Side-chain changes in an antibody Fv designed against a plant RNase H domain

The target was the RNase H type-1 domain of the putative ribonuclease H protein At1g65750 from Arabidopsis thaliana.

Target sequence: CVGWVKVNTDGASRGNPGLASAGGVLRDCTGAWCGGFSLNIGRCSAPQAELWGVYYGLYFAWEKKVPRVELEVDSEVIVGFLKTGISDSHPLSFLVRLCHGFLQKDWLVRIVHVYREANRLADGLANYAFS

Starting Fv, with VH and VL each numbered sequentially: VH: QVQLVQSGAEVKKPGASVKVSCKASGYTFTDHHIHWVRQAPGQGLEWMGRINPYFNLTKYAPRLQDRVTMTRDTSTSTVYMELSSLRSEDTAVYYCARGNSELPESYWGQGTTVTVSS VL: DVVMTQSPLSLPVTLGQPASISCKSSQSLLSSRGDNLLHWFQQRPGQSPRRLIYKASNRASGVPDRFSGSGSGTDFTLKISRVEAEDVGVYYCMQSTQFPYTFGQGTRLEIK

This is the structural model for those sequences.
Amino acid sequence: CVGWVKVNTDGASRGNPGLASAGGVLRDCTGAWCGGFSLNIGRCSAPQAELWGVYYGLYFAWEKKVPRVELEVDSEVIVGFLKTGISDSHPLSFLVRLCHGFLQKDWLVRIVHVYREANRLADGLANYAFS
Amino acid sequence: QVQLVQSGAEVKKPGASVKVSCKASGYTFTDHHIHWVRQAPGQGLEWMGRINPYFNLTKYAPRLQDRVTMTRDTSTSTVYMELSSLRSEDTAVYYCARGNSELPESYWGQGTTVTVSS
Amino acid sequence: DVVMTQSPLSLPVTLGQPASISCKSSQSLLSSRGDNLLHWFQQRPGQSPRRLIYKASNRASGVPDRFSGSGSGTDFTLKISRVEAEDVGVYYCMQSTQFPYTFGQGTRLEIK
């Protein structure tokens, strides 16, 4: 737990595709808040919004010089794409490759699936971007 | 105790492929990268590439990119390096080494001699 | 590719005397985070390489205090303050600022 930062991310869209946003929260191993984000992404599908949430979660963790990240996402499909890869022809492949760019940096990243109840603050921050 | 144990020596003809294994023990396999470095007889070290076993992400030296493939099996804590279309200049000792994304560190395999001759 | 040039390539030294190995890179090895991504490895006769120094000046675990690294940017030095018999081998610098990672040609240290 020492030196690990937990990053919860989520994306939201109004329609699929539709207006989209991303949100996330960063907490240290004691649960203390280390940062958060709420961003308007423009128009995209719900899975694209989720991946943008992951991307910006990694981006902000990297900018804060976090050496060890546990990324928590409430979509098993997105976790699968990030851990095992995705076909180059898949519509999400561009975003998965962007995330992989961060995963190849000099830090330790783990990704786990969490249920929606455990991801409520990230979901709230994503939805806040619509206001 | 951290150990990397490599597969045994191989003799190959030009045009063949070789697959060298590197079995890791004594640490959490997915927490560290594995680098592959080769050394031709009487020569220096050449970095071939690395793999992140947690994400199955690889980076290869561009000169070798079209011939090298690195894979892993997390259930056996083993990394594989396969080099295809072998040439006589591929004759070398091939090392795996544990490291982070930037460098091999202090734990290296014992080396695997690959000899390519007609 | 970043070219790493070591000098000397052969270094005979008397036991107990200091030794110094130079490594120069064709490009700056300073990262955006302020680290010099230059590392030193030792390969004893018949053995696998091992890391001595990482990020220019940090000794790896288990490396004796007589080894030290210095330098920044493009010019780096590995020093051994008092050479011992076990120090015989080939020393390589390596850069990790960009792919492919590249090694210097090696410096063979021998006891004369």

All structures and effects on binding described here were predicted by a computational model, and none was measured in the laboratory.

The first variant, VH Y54→Q in CDR-H2, ranked level with the starting design, which remained the baseline. The tyrosine had rested against target K83 and R110 and formed a hydrogen bond to the backbone of target I111. Glutamine kept the K83 contact and the I111 bond and added a bond to the backbone of target V109, but the R110 contact was lost, as was that between VH F55 and V109. The aromatic ring therefore appeared dispensable.

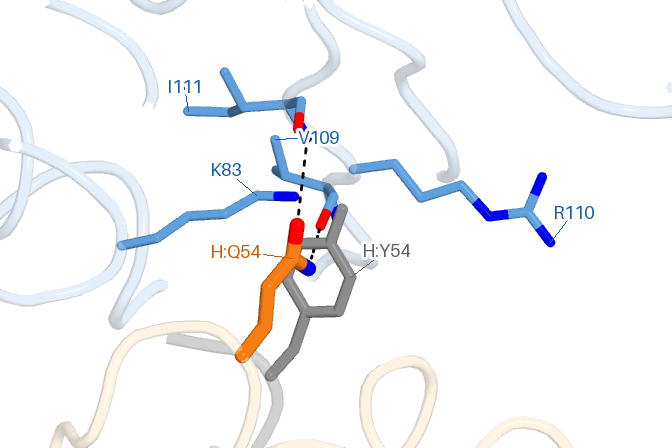
VH Y54→Q, with the old side chain in gray, the new one in orange and target K83, V109, R110 and I111 in blue. The close-ups each come from a single predicted structure, whose polar contacts are dashed; some don't hold up in repeat predictions, and the text doesn't count them.

VH Y54→R scored far below the baseline. The model could not place this variant on the target with confidence, so no new contacts could be assigned. Since the tyrosine had lain against target K83 and R110, repulsion between positive charges was a plausible cause.

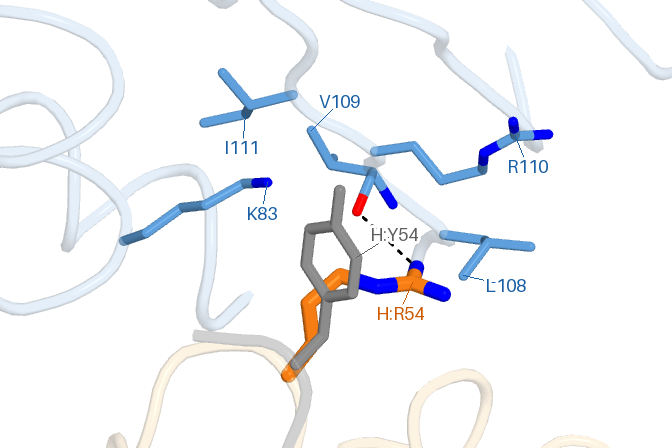
VH Y54→R, shown with target K83, L108, V109, R110 and I111.

Further along CDR-H2, VH L57→H was predicted to impair binding severely. Leucine had packed against H100, L103 and Q104 on a target helix, whereas the histidine variant gave no reliable complex. A flat, polar ring may have been a poor substitute for a branched aliphatic side chain on this surface.

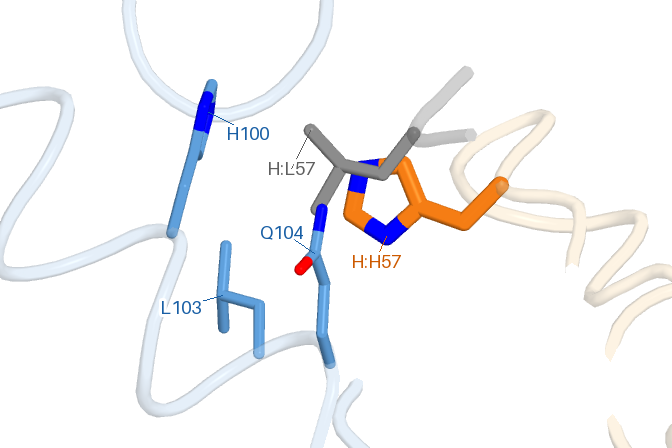
VH L57→H beside target H100, L103 and Q104.

VH L57→Q ranked far worse than the baseline, and its placement was likewise uncertain. Glutamine is flexible and close to leucine in size, so the two results together suggested that the patch around target L103 called for a nonpolar partner.

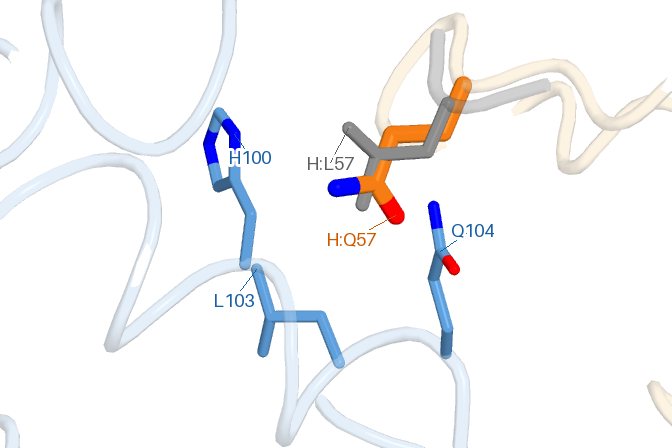
VH L57→Q beside target H100, L103 and Q104.

In CDR-H3, VH N100→T slightly increased predicted affinity and was carried into the baseline. Both asparagine and threonine only grazed target D106, leaving the small gain unexplained by the contacts.

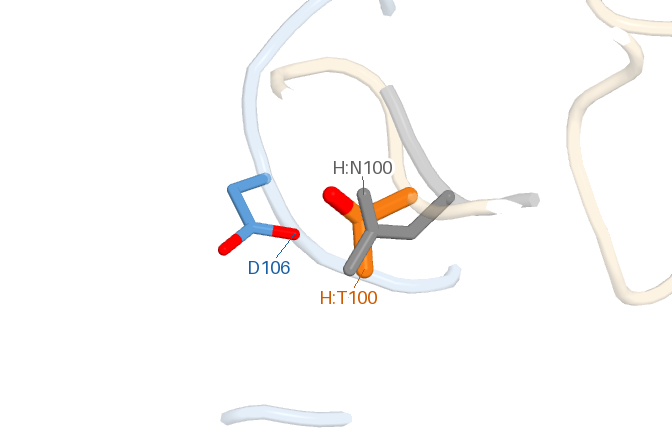
VH N100→T, shown with target D106.

VH F55→V, in CDR-H2, scored slightly below this new baseline. Phenylalanine had filled a largely hydrophobic site formed by target L82, K83, L103, V109 and I111, which the shorter valine scarcely reached. VH Y54 also lost its packing against K83, while the backbone of VH T58 gained a hydrogen bond to target Q104. Reduced nonpolar contact probably caused the decline, perhaps softened by the new bond.

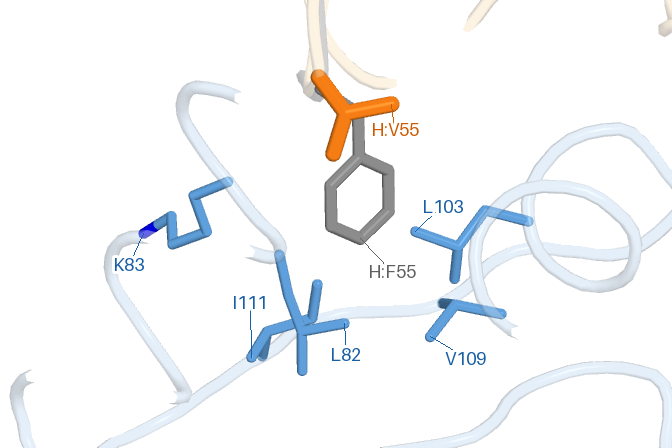
VH F55→V among target L82, K83, L103, V109 and I111.

The CDR-H1 change VH T30→Y left predicted affinity essentially unchanged and was not retained. Either residue bonded to target R110 through its own backbone, an interaction that apparently depended little on the side chain.

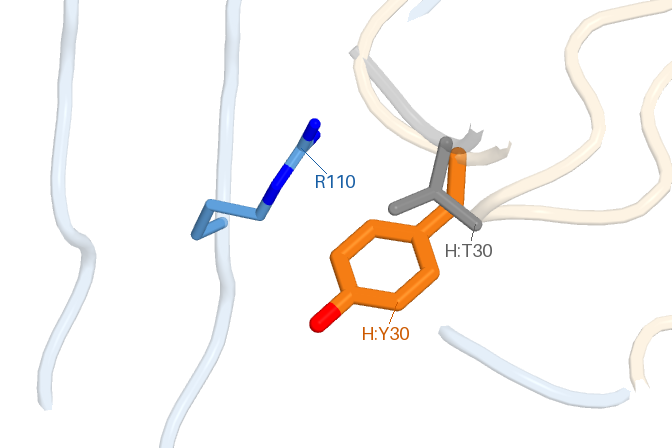
VH T30→Y, shown with target R110.

VH R50→T, in CDR-H2, ranked about the same as the baseline and was set aside. Arginine had formed hydrogen bonds to both the backbone and the side chain of target Q104, whereas threonine made no persistent contact. VH H33 acquired a hydrogen bond to Q104, which may have compensated. Elsewhere, VL R33 came close to the like charge of target K65.

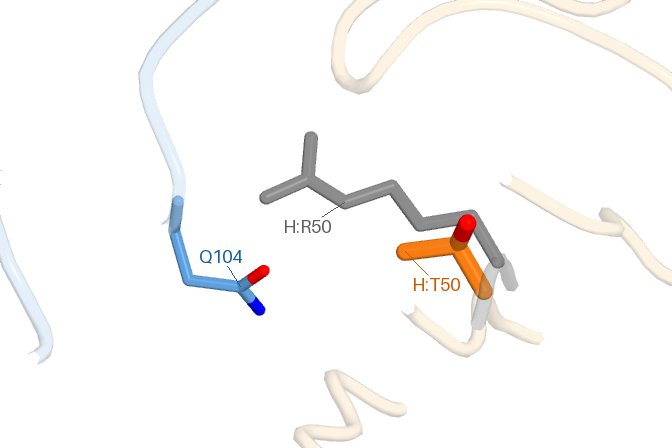
VH R50→T, shown with target Q104.

VH G99→F, in CDR-H3, was predicted to improve binding greatly and joined VH N100→T in the baseline. Glycine had made no stable contact, and phenylalanine itself only brushed target D106, but the Fv shifted on the target. VH D31 now packed against target W4, VH H32 lay against target L108, and VH H33 formed a hydrogen bond to the backbone of target W107. VH E102 also lost its contact with D106, separating two negative charges. The benefit thus seemed indirect: a bulky residue in place of a flexible glycine may have reshaped the loop and seated its neighbours more favorably.

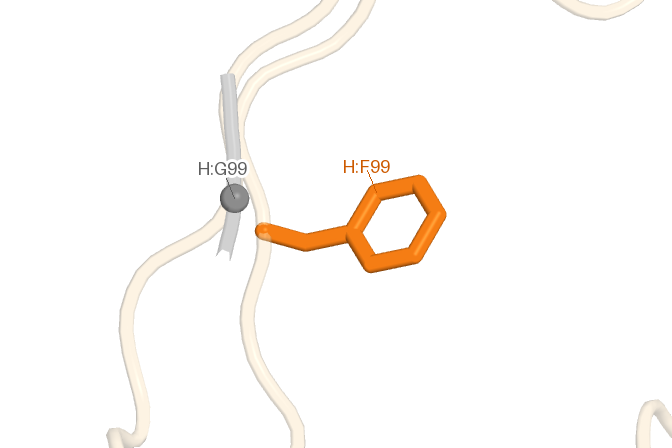
VH G99→F, with the earlier binder superimposed on the new pose and no target residue near enough to be drawn.

With VL D35→T, in CDR-L1, the design scored on a par with the baseline, and aspartate was kept. Its salt bridge to target K65 disappeared, and threonine found no lasting partner. New hydrogen bonds linked VL R33 to the backbone of target K65 and V66, and VL Y101 to target D106. Meanwhile, VH Y54 lost a hydrogen bond to target K83, VH T100 lost one to the D106 backbone, and VH K59 came away from target Q104. These gains and losses may have roughly cancelled.

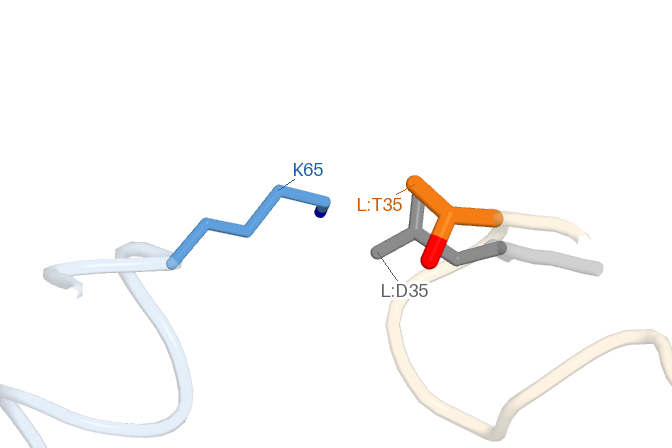
VL D35→T, shown with target K65.

VH S106→A, in CDR-H3, had no appreciable effect on predicted binding and was not adopted. Neither residue engaged the target consistently, and the accompanying loss of contact between VH K59 and target Q104 seemed to cost little.

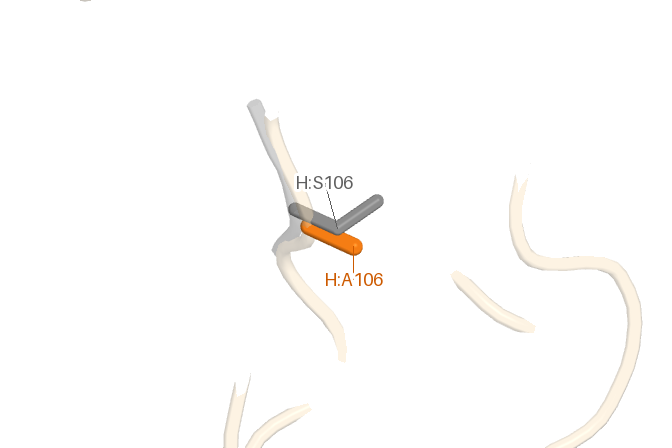
VH S106→A, with no target residue near enough to be drawn.

On introducing VH H33→R in CDR-H1, predicted affinity decreased sharply. Histidine had bonded to the backbone of target W107, and arginine extended this bonding to the backbone of target L103, Q104 and K105. VH T100 also gained packing against target L108 and VH E105 a salt bridge with target R68, while VH K59 lost contact with Q104. These contacts did not explain the result. Burying a large charged group may have carried a cost that the added bonds could not repay.

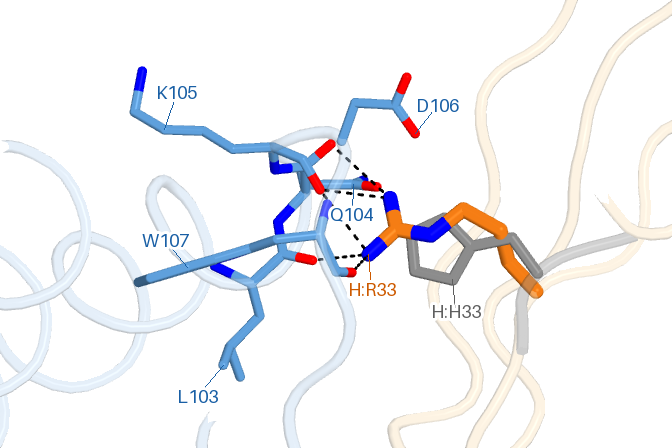
VH H33→R beside target L103, Q104, K105, D106 and W107.

VH Y54→E ranked better than the baseline and was carried forward. In the shifted pose, tyrosine had packed against target K83, R110 and I111, with hydrogen bonds to K83 and the I111 backbone. Glutamate replaced all of these with a salt bridge to K83. VH R50 gained packing against target Q104, and VH H33 lost its bond to target W107. Although the other changes at this position were made on an earlier baseline, the series pointed to charge complementarity: neutral glutamine was tolerated, positive arginine was strongly disfavored and negative glutamate was preferred.

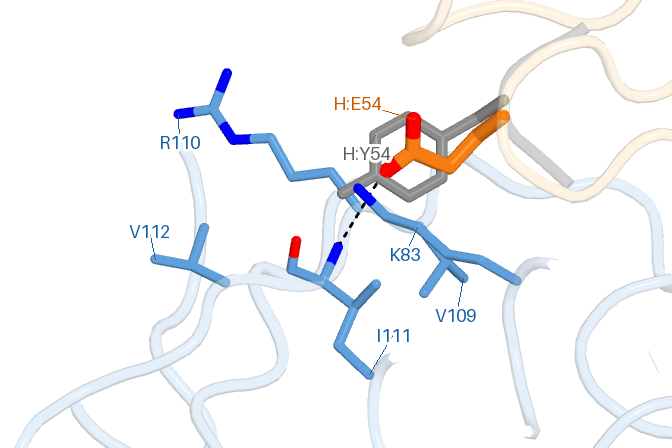
VH Y54→E, shown with target K83, V109, R110, I111 and V112.

In CDR-L3, VL Y101→W scored about level with the updated baseline and was not kept. The larger ring lay against target D106, which tyrosine had hardly reached, and VH E102 gained contact with target W107. However, VH L57 no longer packed against target L103, possibly offsetting these additions.

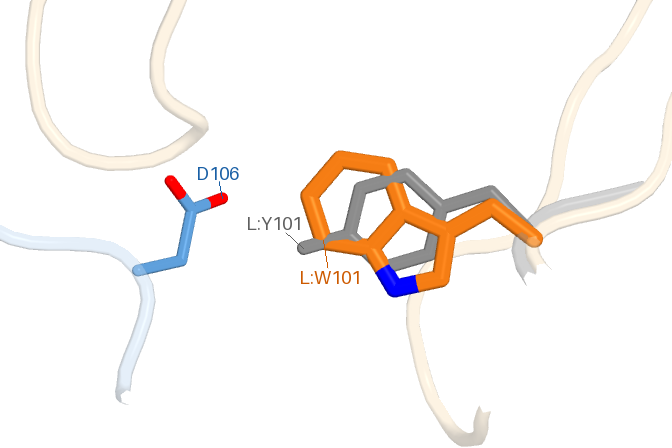
VL Y101→W, shown with target D106.

VH F55→M ranked far worse than the baseline. Methionine preserved the contacts with target K83, L103 and I111 but not those with target L82 and V109, and VH L57 lost its packing against L103. As with valine, the site seemed to prefer the broad, rigid phenyl ring. The contacts did not show why methionine cost so much more than valine, and the two were tested on different baselines.

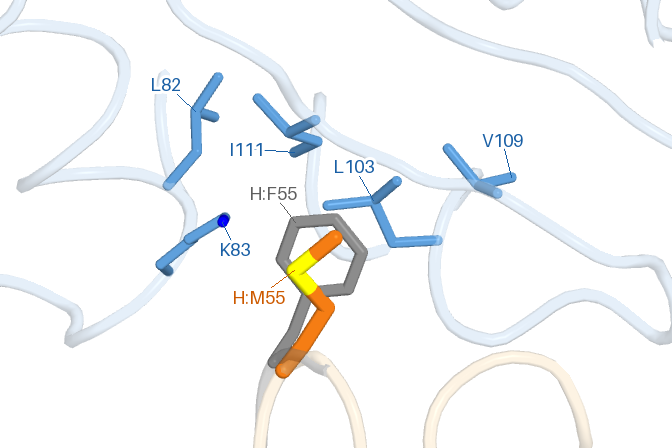
VH F55→M among target L82, K83, L103, V109 and I111.

The best design overall combined VH Y54→E, G99→F and N100→T. It ranked far better than the starting Fv, and its interface was predicted with confidence.

Final sequence: VH: QVQLVQSGAEVKKPGASVKVSCKASGYTFTDHHIHWVRQAPGQGLEWMGRINPEFNLTKYAPRLQDRVTMTRDTSTSTVYMELSSLRSEDTAVYYCARFTSELPESYWGQGTTVTVSS VL: DVVMTQSPLSLPVTLGQPASISCKSSQSLLSSRGDNLLHWFQQRPGQSPRRLIYKASNRASGVPDRFSGSGSGTDFTLKISRVEAEDVGVYYCMQSTQFPYTFGQGTRLEIK

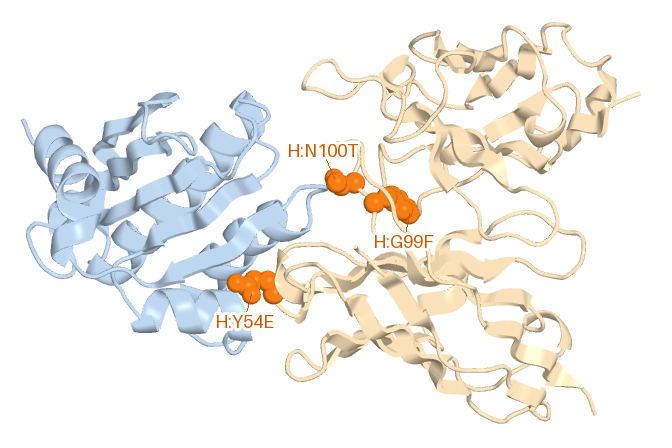
The whole final complex, with the target in pale blue, the binder in pale orange and the side chains that differ from the start as orange spheres.

Taken together, the predictions favored a nonpolar centre in CDR-H2, with phenylalanine at VH 55 against target L82, K83, L103, V109 and I111, and leucine at VH 57 against target H100, L103 and Q104. Beside it, they favored an acidic residue at VH 54 to pair with target K83. The largest gain came from phenylalanine at VH 99, apparently through a pose that brought VH D31 and H32 onto target W4 and L108. In the final model, the small hydroxyl residues VH T100 and S101 bonded to target D106, and VH L103 packed against target P67, R68 and L108. Salt bridges joined VH D31 to target R110 and VL D35 to target K65, although VL D35, like VH R50, could be replaced by threonine with little effect. The predictions disfavored arginine at VH 33 or 54, polar side chains at VH 57, and valine or methionine in place of the ring at VH 55.